Substitutions in an antibody Fv against a hoverfly cytochrome c oxidase subunit 6B2-like protein

The starting design was an antibody Fv modelled against a cytochrome c oxidase subunit 6B2-like protein from Syrphini, sitting across its helices and the adjoining loops. All structures and binding outcomes described here were computed, and none was measured.

Target sequence: MPKKKEPVEIKLGSVPKDPRFPSQNQTRYCYESYCDYFRCMKKLEVGQDQESCNYFKKAFTVMCPNDWISKWNDQREAGTFPGRI

Starting Fv: VH: EVQLVESGGGLVQPGGSLRLSCVASGLTSLFARMSWVRQAPGKGLEWVSAINTVLDTIYYSDSVKGRFTISRDSSMNTLYLQMDSLRVEDTAVYFCARQEGNRDNLFNFGRSARNYWGQGTLVTVSS VL: QSVVTQPPSVSAAPGQKVTISCSGGSFNDPYVRVSWYQQLPGTAPKLLIYDNSKRASGIPDRFSGSKSGTSATLDITGLQTGDEADYYCGTLDTSGRQWVFGGGTKLTVL

Here is the predicted structure of the unmutated complex.
């Protein structure tokens, strides 16, 4: 079952396009960072420092549209999230 | 063992405000859904609000949306319910509840036995 | 918004069996998990059953649950006077955003 979604259309303004970083690559990095945050957090016990996981949280917060994060959070709580985490 | 202790209930007039607290101890997982559940005298249980402690997602029942605000201490030991614009129908015992995930079901709390309740705190809204 | 319905009361004699029903349209969805709670007079609720049919820690096997179609049931066998309580079913709705309790069932042990 395909898990990729079309990237959210981003208005880039005057910044020149760089063909090495297409919007599909940003979508992949966004999703991977979201999943990696929870994989990292899963390894922590209560009272352990969470700072080592914050890198991934900052990454997906910057790279992912807010409505994708919201949808994935809803799926996680409903038990329907397709990712392995 | 997880223990939850609510406080902050009392008598308040309609239109007034109260802030409820729930202090948690003995936590065994970072992954939890913490909830406020209320019970009017002689009535059944009514879910009010919840927060997911890792996702920081917040949910409200329609009956309180816009008037109540759930929040938590960054230490994850204390849950709050700020209740504004209180009405007579908000009169109830307010329970704090915590559902913890397990390693195989971090956020699928309906598949976890780890469910804990406080003893409740009474809120009375009366002129 | 999901509606979850329970009978308001049931009764049976000590030693007998009682079945408490819980109906919800969302129960057809295989991802929906039903929980059952016992509330003894003057106390907080206590989890009895989770994941439709699994007993919480410390709950005797005379309590059992199931879900089929749009219905869930809590069966209590070997009734004791200490089982006299209010019983609630509950579930998370299909959106993952709202929790819903049934209206509750008062069990009287006569």
């Amino acid at each position: 079952m395909p898990k990729k979604k079309e990237p959210v259309e981003i208005k880039l303004g005057s910044v020149p396009k760089d063909p090495r970083f297409p919007s599909q690559n940003q979508t992949r990095y966004c999703y991977e960072s979201y999943c990696d945050y929870f994989r990292c957090m899963k390894k922590l016990e209560v009272g352990q420092d969470q700072e080592s996981c914050n890198y991934f949280k900052k990454a997906f917060t910057v790279m992912c549209p807010n409505d994708w994060i919201s949808k994935w959070n809803d799926q996680r709580e409903a038990g329907t999230f397709p990712g392995r985490i | 063992e997880v223990q939850l202790v609510e406080s902050g209930g009392g008598l308040v007039q309609p239109g007034g405000s109260l802030r409820l607290s729930c202090v948690a101890s003995g936590l065994t997982s970072l992954f939890a859904r913490m909830s406020w559940v209320r019970q009017a005298p002689g009535k059944g249980l009514e879910w009010v609000s919840a927060i997911n402690t890792v996702l920081d997602t917040i949910y409200y029942s329609d009956s309180v949306k816009g008037r109540f605000t759930i929040s938590r201490d960054s230490s994850m030991n204390t849950l709050y319910l700020q209740m504004d614009s209180l009405r007579v129908e908000d009169t109830a015992v307010y329970f704090c509840a915590r559902q913890e995930g397990n390693r195989d079901n971090l956020f699928n709390f309906g598949r976890s036995a780890r469910n804990y309740w406080g003893q409740g705190t009474l809120v009375t809204v009366s002129s | 918004q999901s509606v979850v319905t329970q009978p308001p009361s049931v009764s049976a004699a000590p030693g007998q069996k009682v079945t408490i029903s819980c109906s919800g349209g969302s129960f057809n969805d295989p991802y929906v998990r039903v929980s059952w709670y016992q509330q003894l007079p003057g106390t907080a609720p206590k989890l009895l059953i989770y994941d439709n049919s699994k007993r919480a820690s410390g709950i005797p096997d005379r309590f059992s649950g199931s879900k089929s179609g749009t219905s869930a049931t809590l069966d209590i066998t070997g009734l004791q006077t200490g089982d006299e309580a209010d019983y609630y079913c509950g579930t998370l709705d299909t959106s993952g955003r709202q929790w819903v309790f049934g209206g509750g069932t008062k069990l009287t042990v006569l």

Binder residues are marked HC (heavy chain) or LC (light chain), and unmarked residues belong to the target. Numbering runs sequentially along each chain instead of following an antibody scheme.

In CDR-H1, HC Leu30 lay against the loop residues Leu44 and Val46, and HC Phe31 against Met41 and Lys42. In CDR-H2, HC Val54 touched Phe38 and Met41, while HC Leu55 covered Phe38, Asn73 and Glu77. Glu77 formed a salt bridge with HC Arg33 and hydrogen bonds with HC Asn52 and HC Thr57. From CDR-H3, HC Arg103 and HC Leu106 met Lys42, and HC Phe107 rested on Phe38 and Arg76. LC Tyr31 touched Thr80, and LC Arg97 paired with Asp74. Each round was built on the baseline, the best design up to that point, and compared with it.

Round 1. HC V54L/N108Q was predicted to improve binding. In CDR-H2, HC Leu54 kept the contact with Phe38 but gave up Met41. In CDR-H3, HC Asn108 had only grazed Gly79, whereas glutamine, one methylene longer, settled against it. HC Phe107 also gained a contact with Glu77. The extra reach may have seated CDR-H3 more closely, although the two substitutions could not be judged separately. Both entered the baseline.

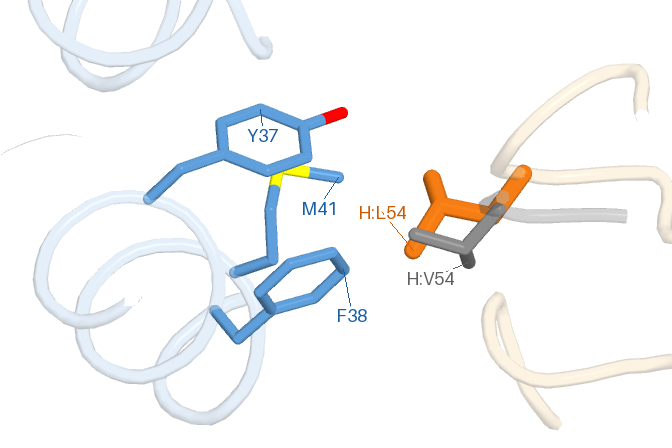
HC V54L beside Tyr37, Phe38 and Met41, with the old side chain in gray, the new one in orange and target residues in blue. Here and below, any dashes link polar atoms that lie close in one sampled model; the text goes by what most predictions agree on, which may be fewer bonds.

Round 2. HC F31H/F107L was predicted to impair binding severely. In the baseline, HC Phe31 had covered Met41 and Lys42, and HC Phe107 had lain across Phe38, Arg76 and Glu77. The variant could not be placed reliably on the target, so its contacts were unknown. Histidine is more polar than phenylalanine and leucine lacks its flat face, so either change could have weakened the packing on the helices. The baseline was kept.

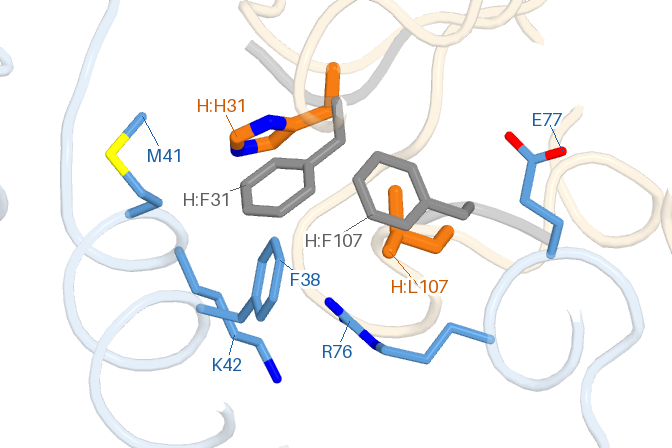
HC F31H/F107L with Phe38, Met41, Lys42, Arg76 and Glu77.

Round 3. For HC F107K with LC R97N, the prediction was a large loss of binding. Again no dependable pose emerged. Lysine put a positive charge where a ring had met Phe38 and the positively charged Arg76. In CDR-L3, neutral asparagine could not reproduce the salt bridge from LC Arg97 to Asp74. Either was a plausible cause, and neither substitution was retained.

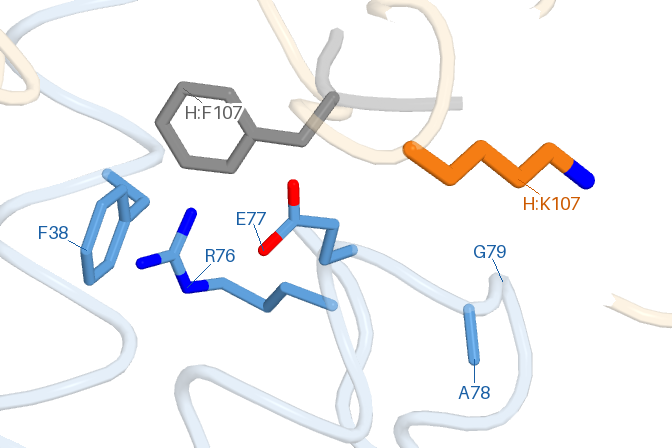
HC F107K with Phe38, Arg76, Glu77, Ala78 and Gly79.

Round 4. HC Q108A with LC G96R was predicted to impair binding greatly. Alanine removed most of the side chain that had reached Gly79, and arginine added bulk and charge in CDR-L3, where LC Gly96 had just brushed Glu77. A nearby glutamate might seem a natural partner for arginine, but the model gave no trustworthy pose in which to look for that pairing. The baseline stood.

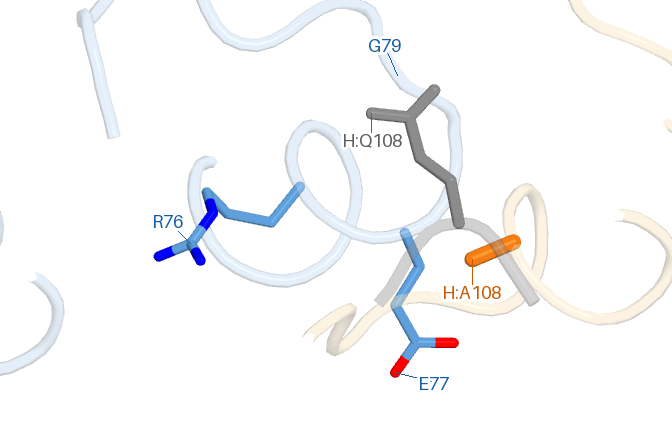
HC Q108A near Arg76, Glu77 and Gly79, with the variant laid onto the earlier design's pose.

Round 5. HC L54P with LC Y31R was predicted to improve binding greatly. HC Leu54 had touched Phe38, whereas proline lay against Tyr37 and Met41. Around it, HC Phe31 picked up Phe38, and HC Leu55 left Asn73 and gained Tyr37 and Phe60. HC Phe107 lost its contact with Glu77. In CDR-L1, LC Arg31 kept the tyrosine's contact with Thr80 but not that with Gly79. The compact, rigid proline may have let CDR-H2 nest deeper among the target's hydrophobic side chains, though a contribution from the arginine could not be excluded. This variant became the baseline.

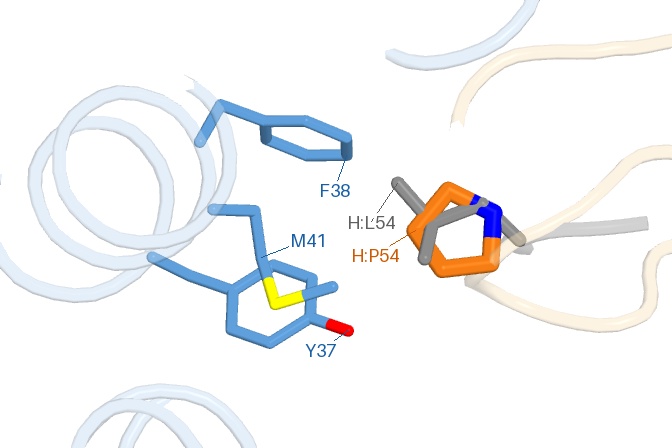
HC L54P with Tyr37, Phe38 and Met41.

Round 6. HC L30F/F107Q was predicted to impair binding sharply. HC Phe30 kept leucine's contacts with Leu44 and Val46 and spread onto Met41, Glu45 and Gln50. HC Gln107 abandoned Phe38, Arg76 and Ile85, which phenylalanine had covered in this baseline, for Glu77 and Ala78, with a main-chain hydrogen bond to Glu77. The Fv shifted, HC Leu106 came off Lys42, and HC Gln108 lost both Gly79 and its hydrogen bond to the Arg76 backbone. The wider footprint in CDR-H1 apparently did not make up for a displaced CDR-H3, and the pair was dropped.

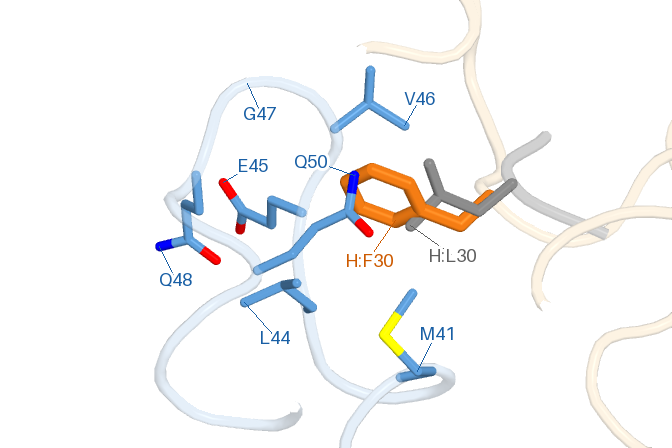
HC L30F with Met41, Leu44, Glu45, Val46 and Gln50.

Round 7. With HC L27M/P54W, predicted binding was strongly impaired. Methionine in CDR-H1 only skimmed Val46, as leucine had. HC Trp54 touched Phe38 and hydrogen-bonded to Tyr37 through its backbone, but lost proline's packing against Tyr37 and Met41. HC Leu55 also left Tyr37, HC Phe107 left Ile85, and HC Gln108 lost its bond to Arg76. Tryptophan was probably too large for the close fit that proline allowed. The baseline was unchanged.

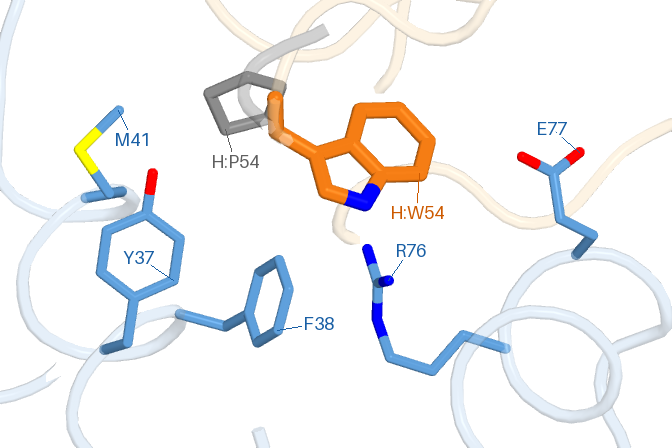
HC P54W with Tyr37, Phe38, Met41, Arg76 and Glu77.

Round 8. HC S29T with LC G96N was predicted to impair binding substantially. HC Thr29 stayed at the edge of Val46, like the serine, and LC Asn96 found no lasting partner where glycine had grazed Glu77. In a shifted pose, HC Leu27 reached Val46, and HC Thr57 and HC Tyr59 hydrogen-bonded to Glu77. However, HC Leu106 lost Lys42, and HC Phe107 lost Phe38 and Arg76. That lost packing may have accounted for the result, but the local contacts did not explain the shift. Neither substitution was kept.

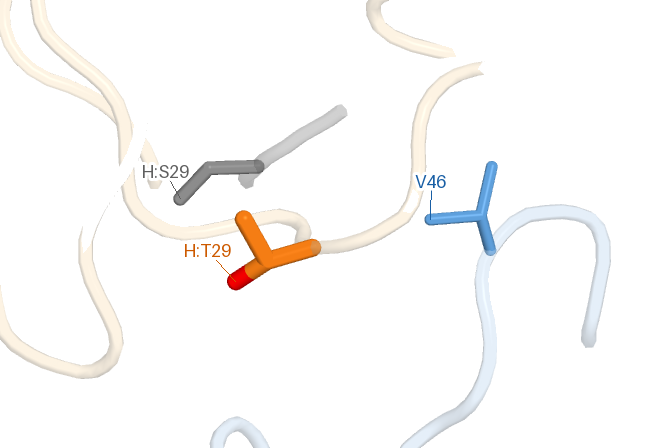
HC S29T beside Val46.

Round 9. HC F109S with LC G96F was predicted to improve binding. HC Phe109 in CDR-H3 had made no persistent contact, while serine hydrogen-bonded to Glu77 through its backbone and its side chain. LC Phe96 lay against Glu77 and Ala78, where glycine had offered almost no surface. HC Arg111 gained a hydrogen bond to the Ala78 backbone, and HC Phe107 let go of Ile85. The substitutions looked complementary, with a small donor serving the carboxylate and a ring covering the nonpolar surface beside it. Both were carried forward.

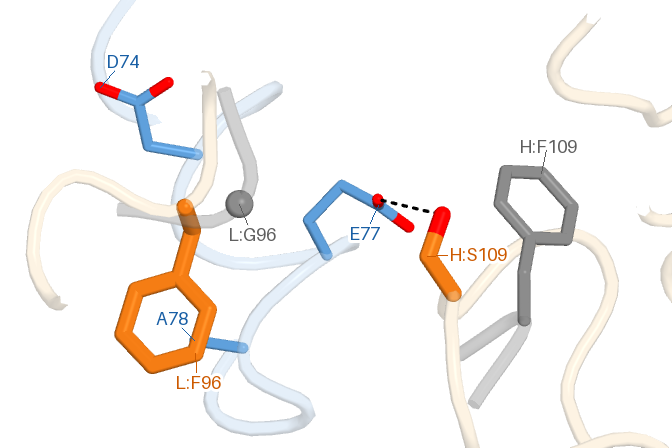
HC F109S and LC G96F with Asp74, Glu77 and Ala78.

Round 10. HC Q108S/R111P was predicted to impair binding. HC Ser108 hydrogen-bonded to Glu77 in place of glutamine's bond to the Arg76 backbone. HC Pro111, with no donor to offer, lost arginine's bond to the Ala78 backbone. LC Arg97 gained a hydrogen bond to Ser70 but no longer packed against Asp74. The result suggested that long side chains reaching the target's backbone here were worth more than another partner for Glu77. The baseline was retained.

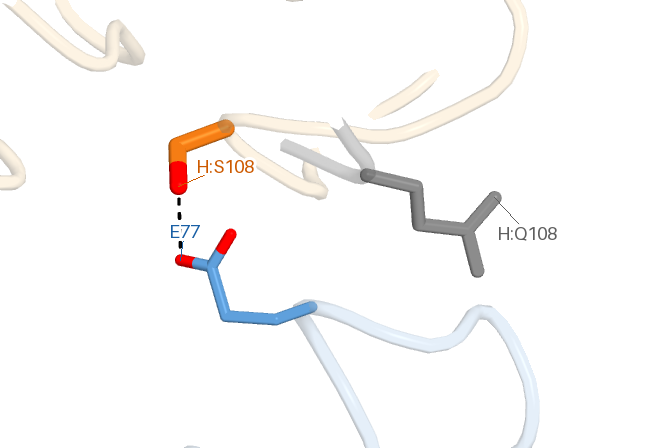
HC Q108S near Glu77, with the old binder laid onto the new pose.

Round 11. HC P54S/R111W was predicted to impair binding heavily. HC Ser54 made a backbone hydrogen bond to Tyr37, as tryptophan had, and likewise lacked proline's packing on Tyr37 and Met41. HC Trp111 made no stable contact, so the bond to Ala78 was lost. HC Phe31 also left Phe38, HC Leu106 left Lys42, and the backbone of HC Ser109 released Glu77. Small size alone did not seem enough at HC position 54, where nonpolar character or rigidity probably mattered too. The variant was set aside.

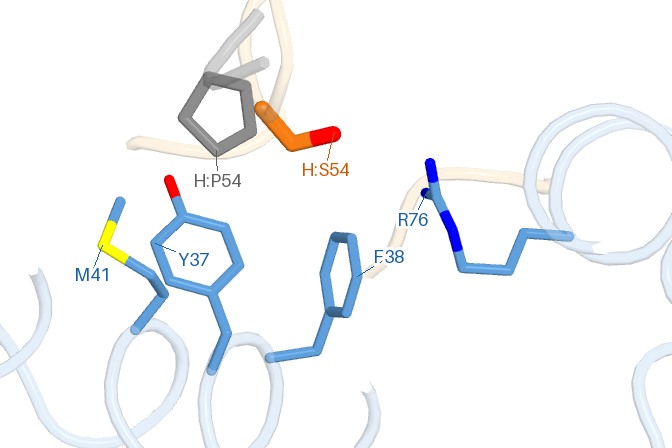
HC P54S with Tyr37, Phe38, Met41 and Arg76.

Round 12. A large drop in binding was predicted for HC S29E/T57N. Both positions remained marginal: HC Glu29 grazed Val46, and HC Asn57 in CDR-H2 brushed Arg76 as well as threonine's neighbour, Asn73. The Fv nevertheless moved. HC Thr28 bonded to the Val46 backbone, HC Asp104 met Gly79 and LC Arg97 bonded to Ser70, while HC Leu106 lost Lys42 and HC Ser109 lost its hydrogen bonding to Glu77. The substituted residues' own contacts gave no clear reason for the movement. The baseline stayed.

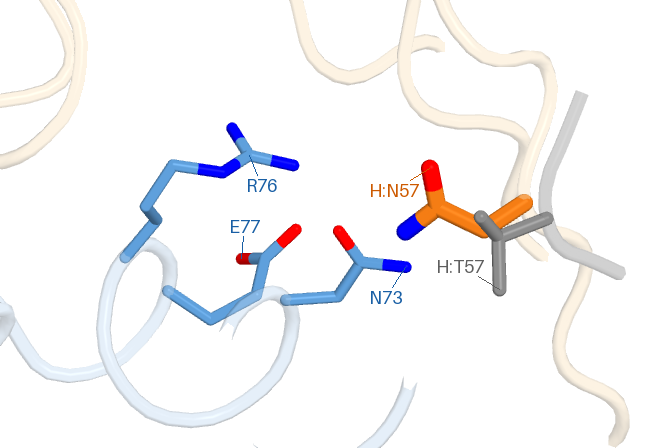
HC T57N with Asn73, Arg76 and Glu77.

Round 13. HC T28I with LC L92N was predicted to impair binding markedly. Isoleucine in CDR-H1 turned a glancing contact with Val46 into proper hydrophobic packing. In CDR-L3, however, LC Leu92 had rested on Glu77, and asparagine made no consistent contact. HC Ser109 lost its hydrogen bonding to Glu77, and LC Arg97 its packing on Asp74. The leucine may have helped hold the loops around Glu77 together, outweighing a gain at the rim. The pair was not adopted.

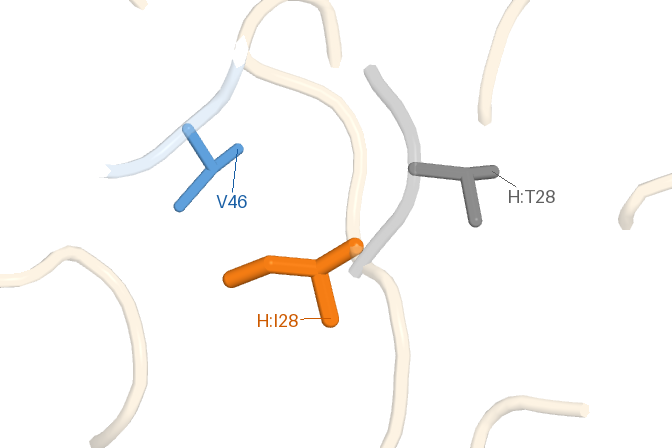
HC T28I beside Val46.

Round 14. HC R33Y/S109E was predicted to impair binding severely. The substitutions removed the salt bridge from HC Arg33 and the hydrogen bonds from HC Ser109, all directed at Glu77, and neither new residue engaged the target. Replacing a positive charge and adding a negative one probably made the site inhospitable to that glutamate. As the pose changed, HC Asn52 and HC Tyr59 met Glu77 and LC Arg97 bonded to the Asp74 backbone, but HC Arg111 lost Ala78, LC Arg31 lost Thr80 and LC Phe96 lost Glu77. The baseline was kept.

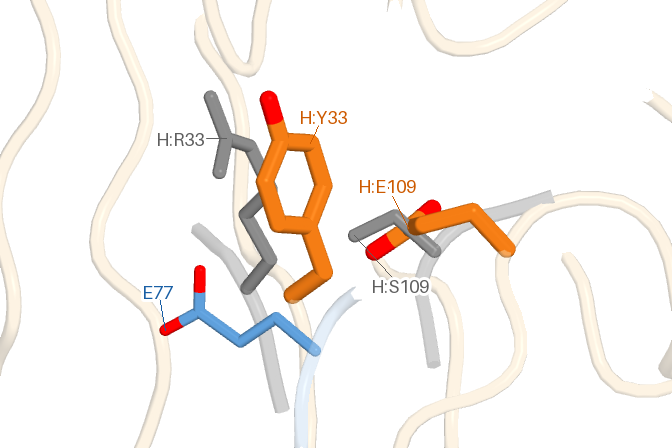
HC R33Y/S109E around Glu77.

Round 15. For HC Q108S with LC F96R, binding was predicted to be greatly impaired. Neither new residue held a contact, so glutamine's bond to Arg76 and the ring's cover of Glu77 and Ala78 were gone. The Fv shifted, bringing HC Leu30 onto Met41 and giving Glu77 hydrogen bonds from HC Tyr59 and the HC Leu106 backbone. HC Leu106 left Lys42, and HC Ser109 released Glu77. Together with round 4, this suggested that arginine at LC position 96 could not exploit the nearby acid, although HC Gln108 had been replaced both times. Neither substitution was carried forward.

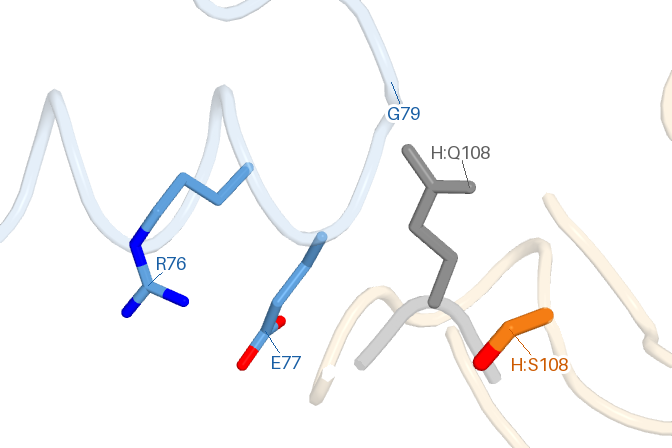
HC Q108S with Arg76, Glu77 and Gly79.

Round 16. HC L30D with LC F96L was predicted to impair binding greatly. The variant had no reliable pose. Aspartate put a charge where HC Leu30 had met the hydrophobic Leu44 and Val46, and leucine offered less flat surface than LC Phe96 had laid on Glu77 and Ala78. Either could have been responsible, and the baseline remained in place.

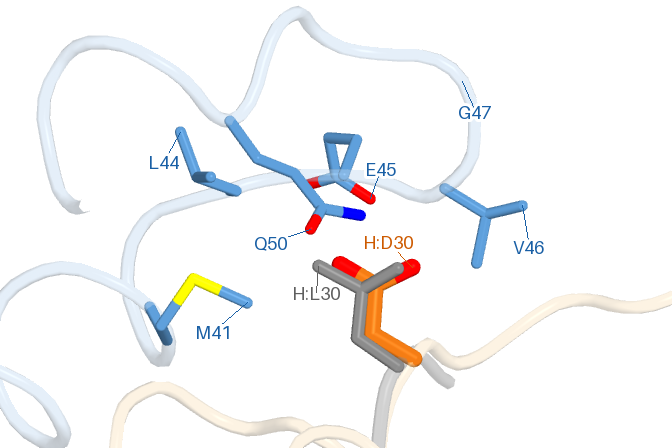
HC L30D near Met41, Leu44, Glu45, Val46 and Gln50, with the variant laid onto the earlier design's pose.

The best design overall was the one from round 9, carrying HC V54P/N108Q/F109S and LC Y31R/G96F. It was predicted to bind far better than the starting Fv, and its interface was modelled with confidence.

Final Fv: VH: EVQLVESGGGLVQPGGSLRLSCVASGLTSLFARMSWVRQAPGKGLEWVSAINTPLDTIYYSDSVKGRFTISRDSSMNTLYLQMDSLRVEDTAVYFCARQEGNRDNLFQSGRSARNYWGQGTLVTVSS VL: QSVVTQPPSVSAAPGQKVTISCSGGSFNDPRVRVSWYQQLPGTAPKLLIYDNSKRASGIPDRFSGSKSGTSATLDITGLQTGDEADYYCGTLDTSFRQWVFGGGTKLTVL

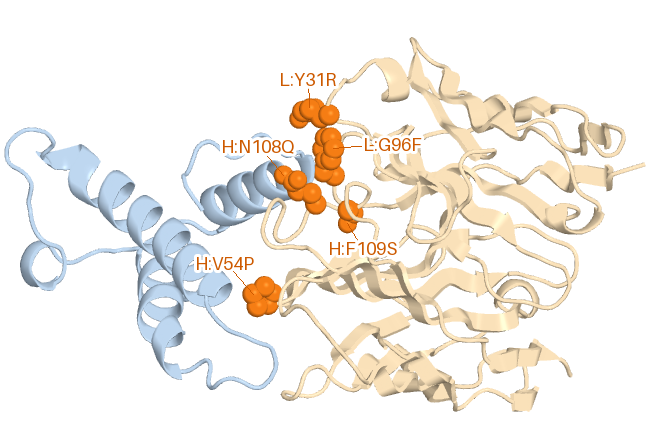
The final complex, with the target in pale blue, the binder in pale orange and side chains that differ from the start as orange spheres.

Because substitutions always came in pairs, the preferences at single positions remained inferences. On the hydrophobic surface formed by Tyr37, Phe38, Met41 and Phe60, the predictions favored close nonpolar packing from a compact proline at HC 54, leucine at HC 55 and phenylalanine at HC 31. Leucines at HC 30 and HC 106 extended this cover to Leu44, Val46 and Lys42.

Around Glu77, the predictions favored a positive charge at HC 33 and a small hydrogen-bond donor at HC 109, enclosed by HC Phe107, LC Leu92 and LC Phe96. Long polar side chains served the surroundings: HC Gln108 and HC Arg111 reached the backbone of Arg76 and Ala78, LC Arg31 lay on Ala78 and Thr80, and LC Arg97 paired with Asp74.

The predictions disfavored designs that replaced the rings at HC 31, HC 107 or LC 96, put tryptophan or serine at HC 54, shortened HC 108, or brought an acid to HC 30 or HC 109. Added contacts near Val46 were not favored when they came at the cost of CDR-H3's hold on the helices.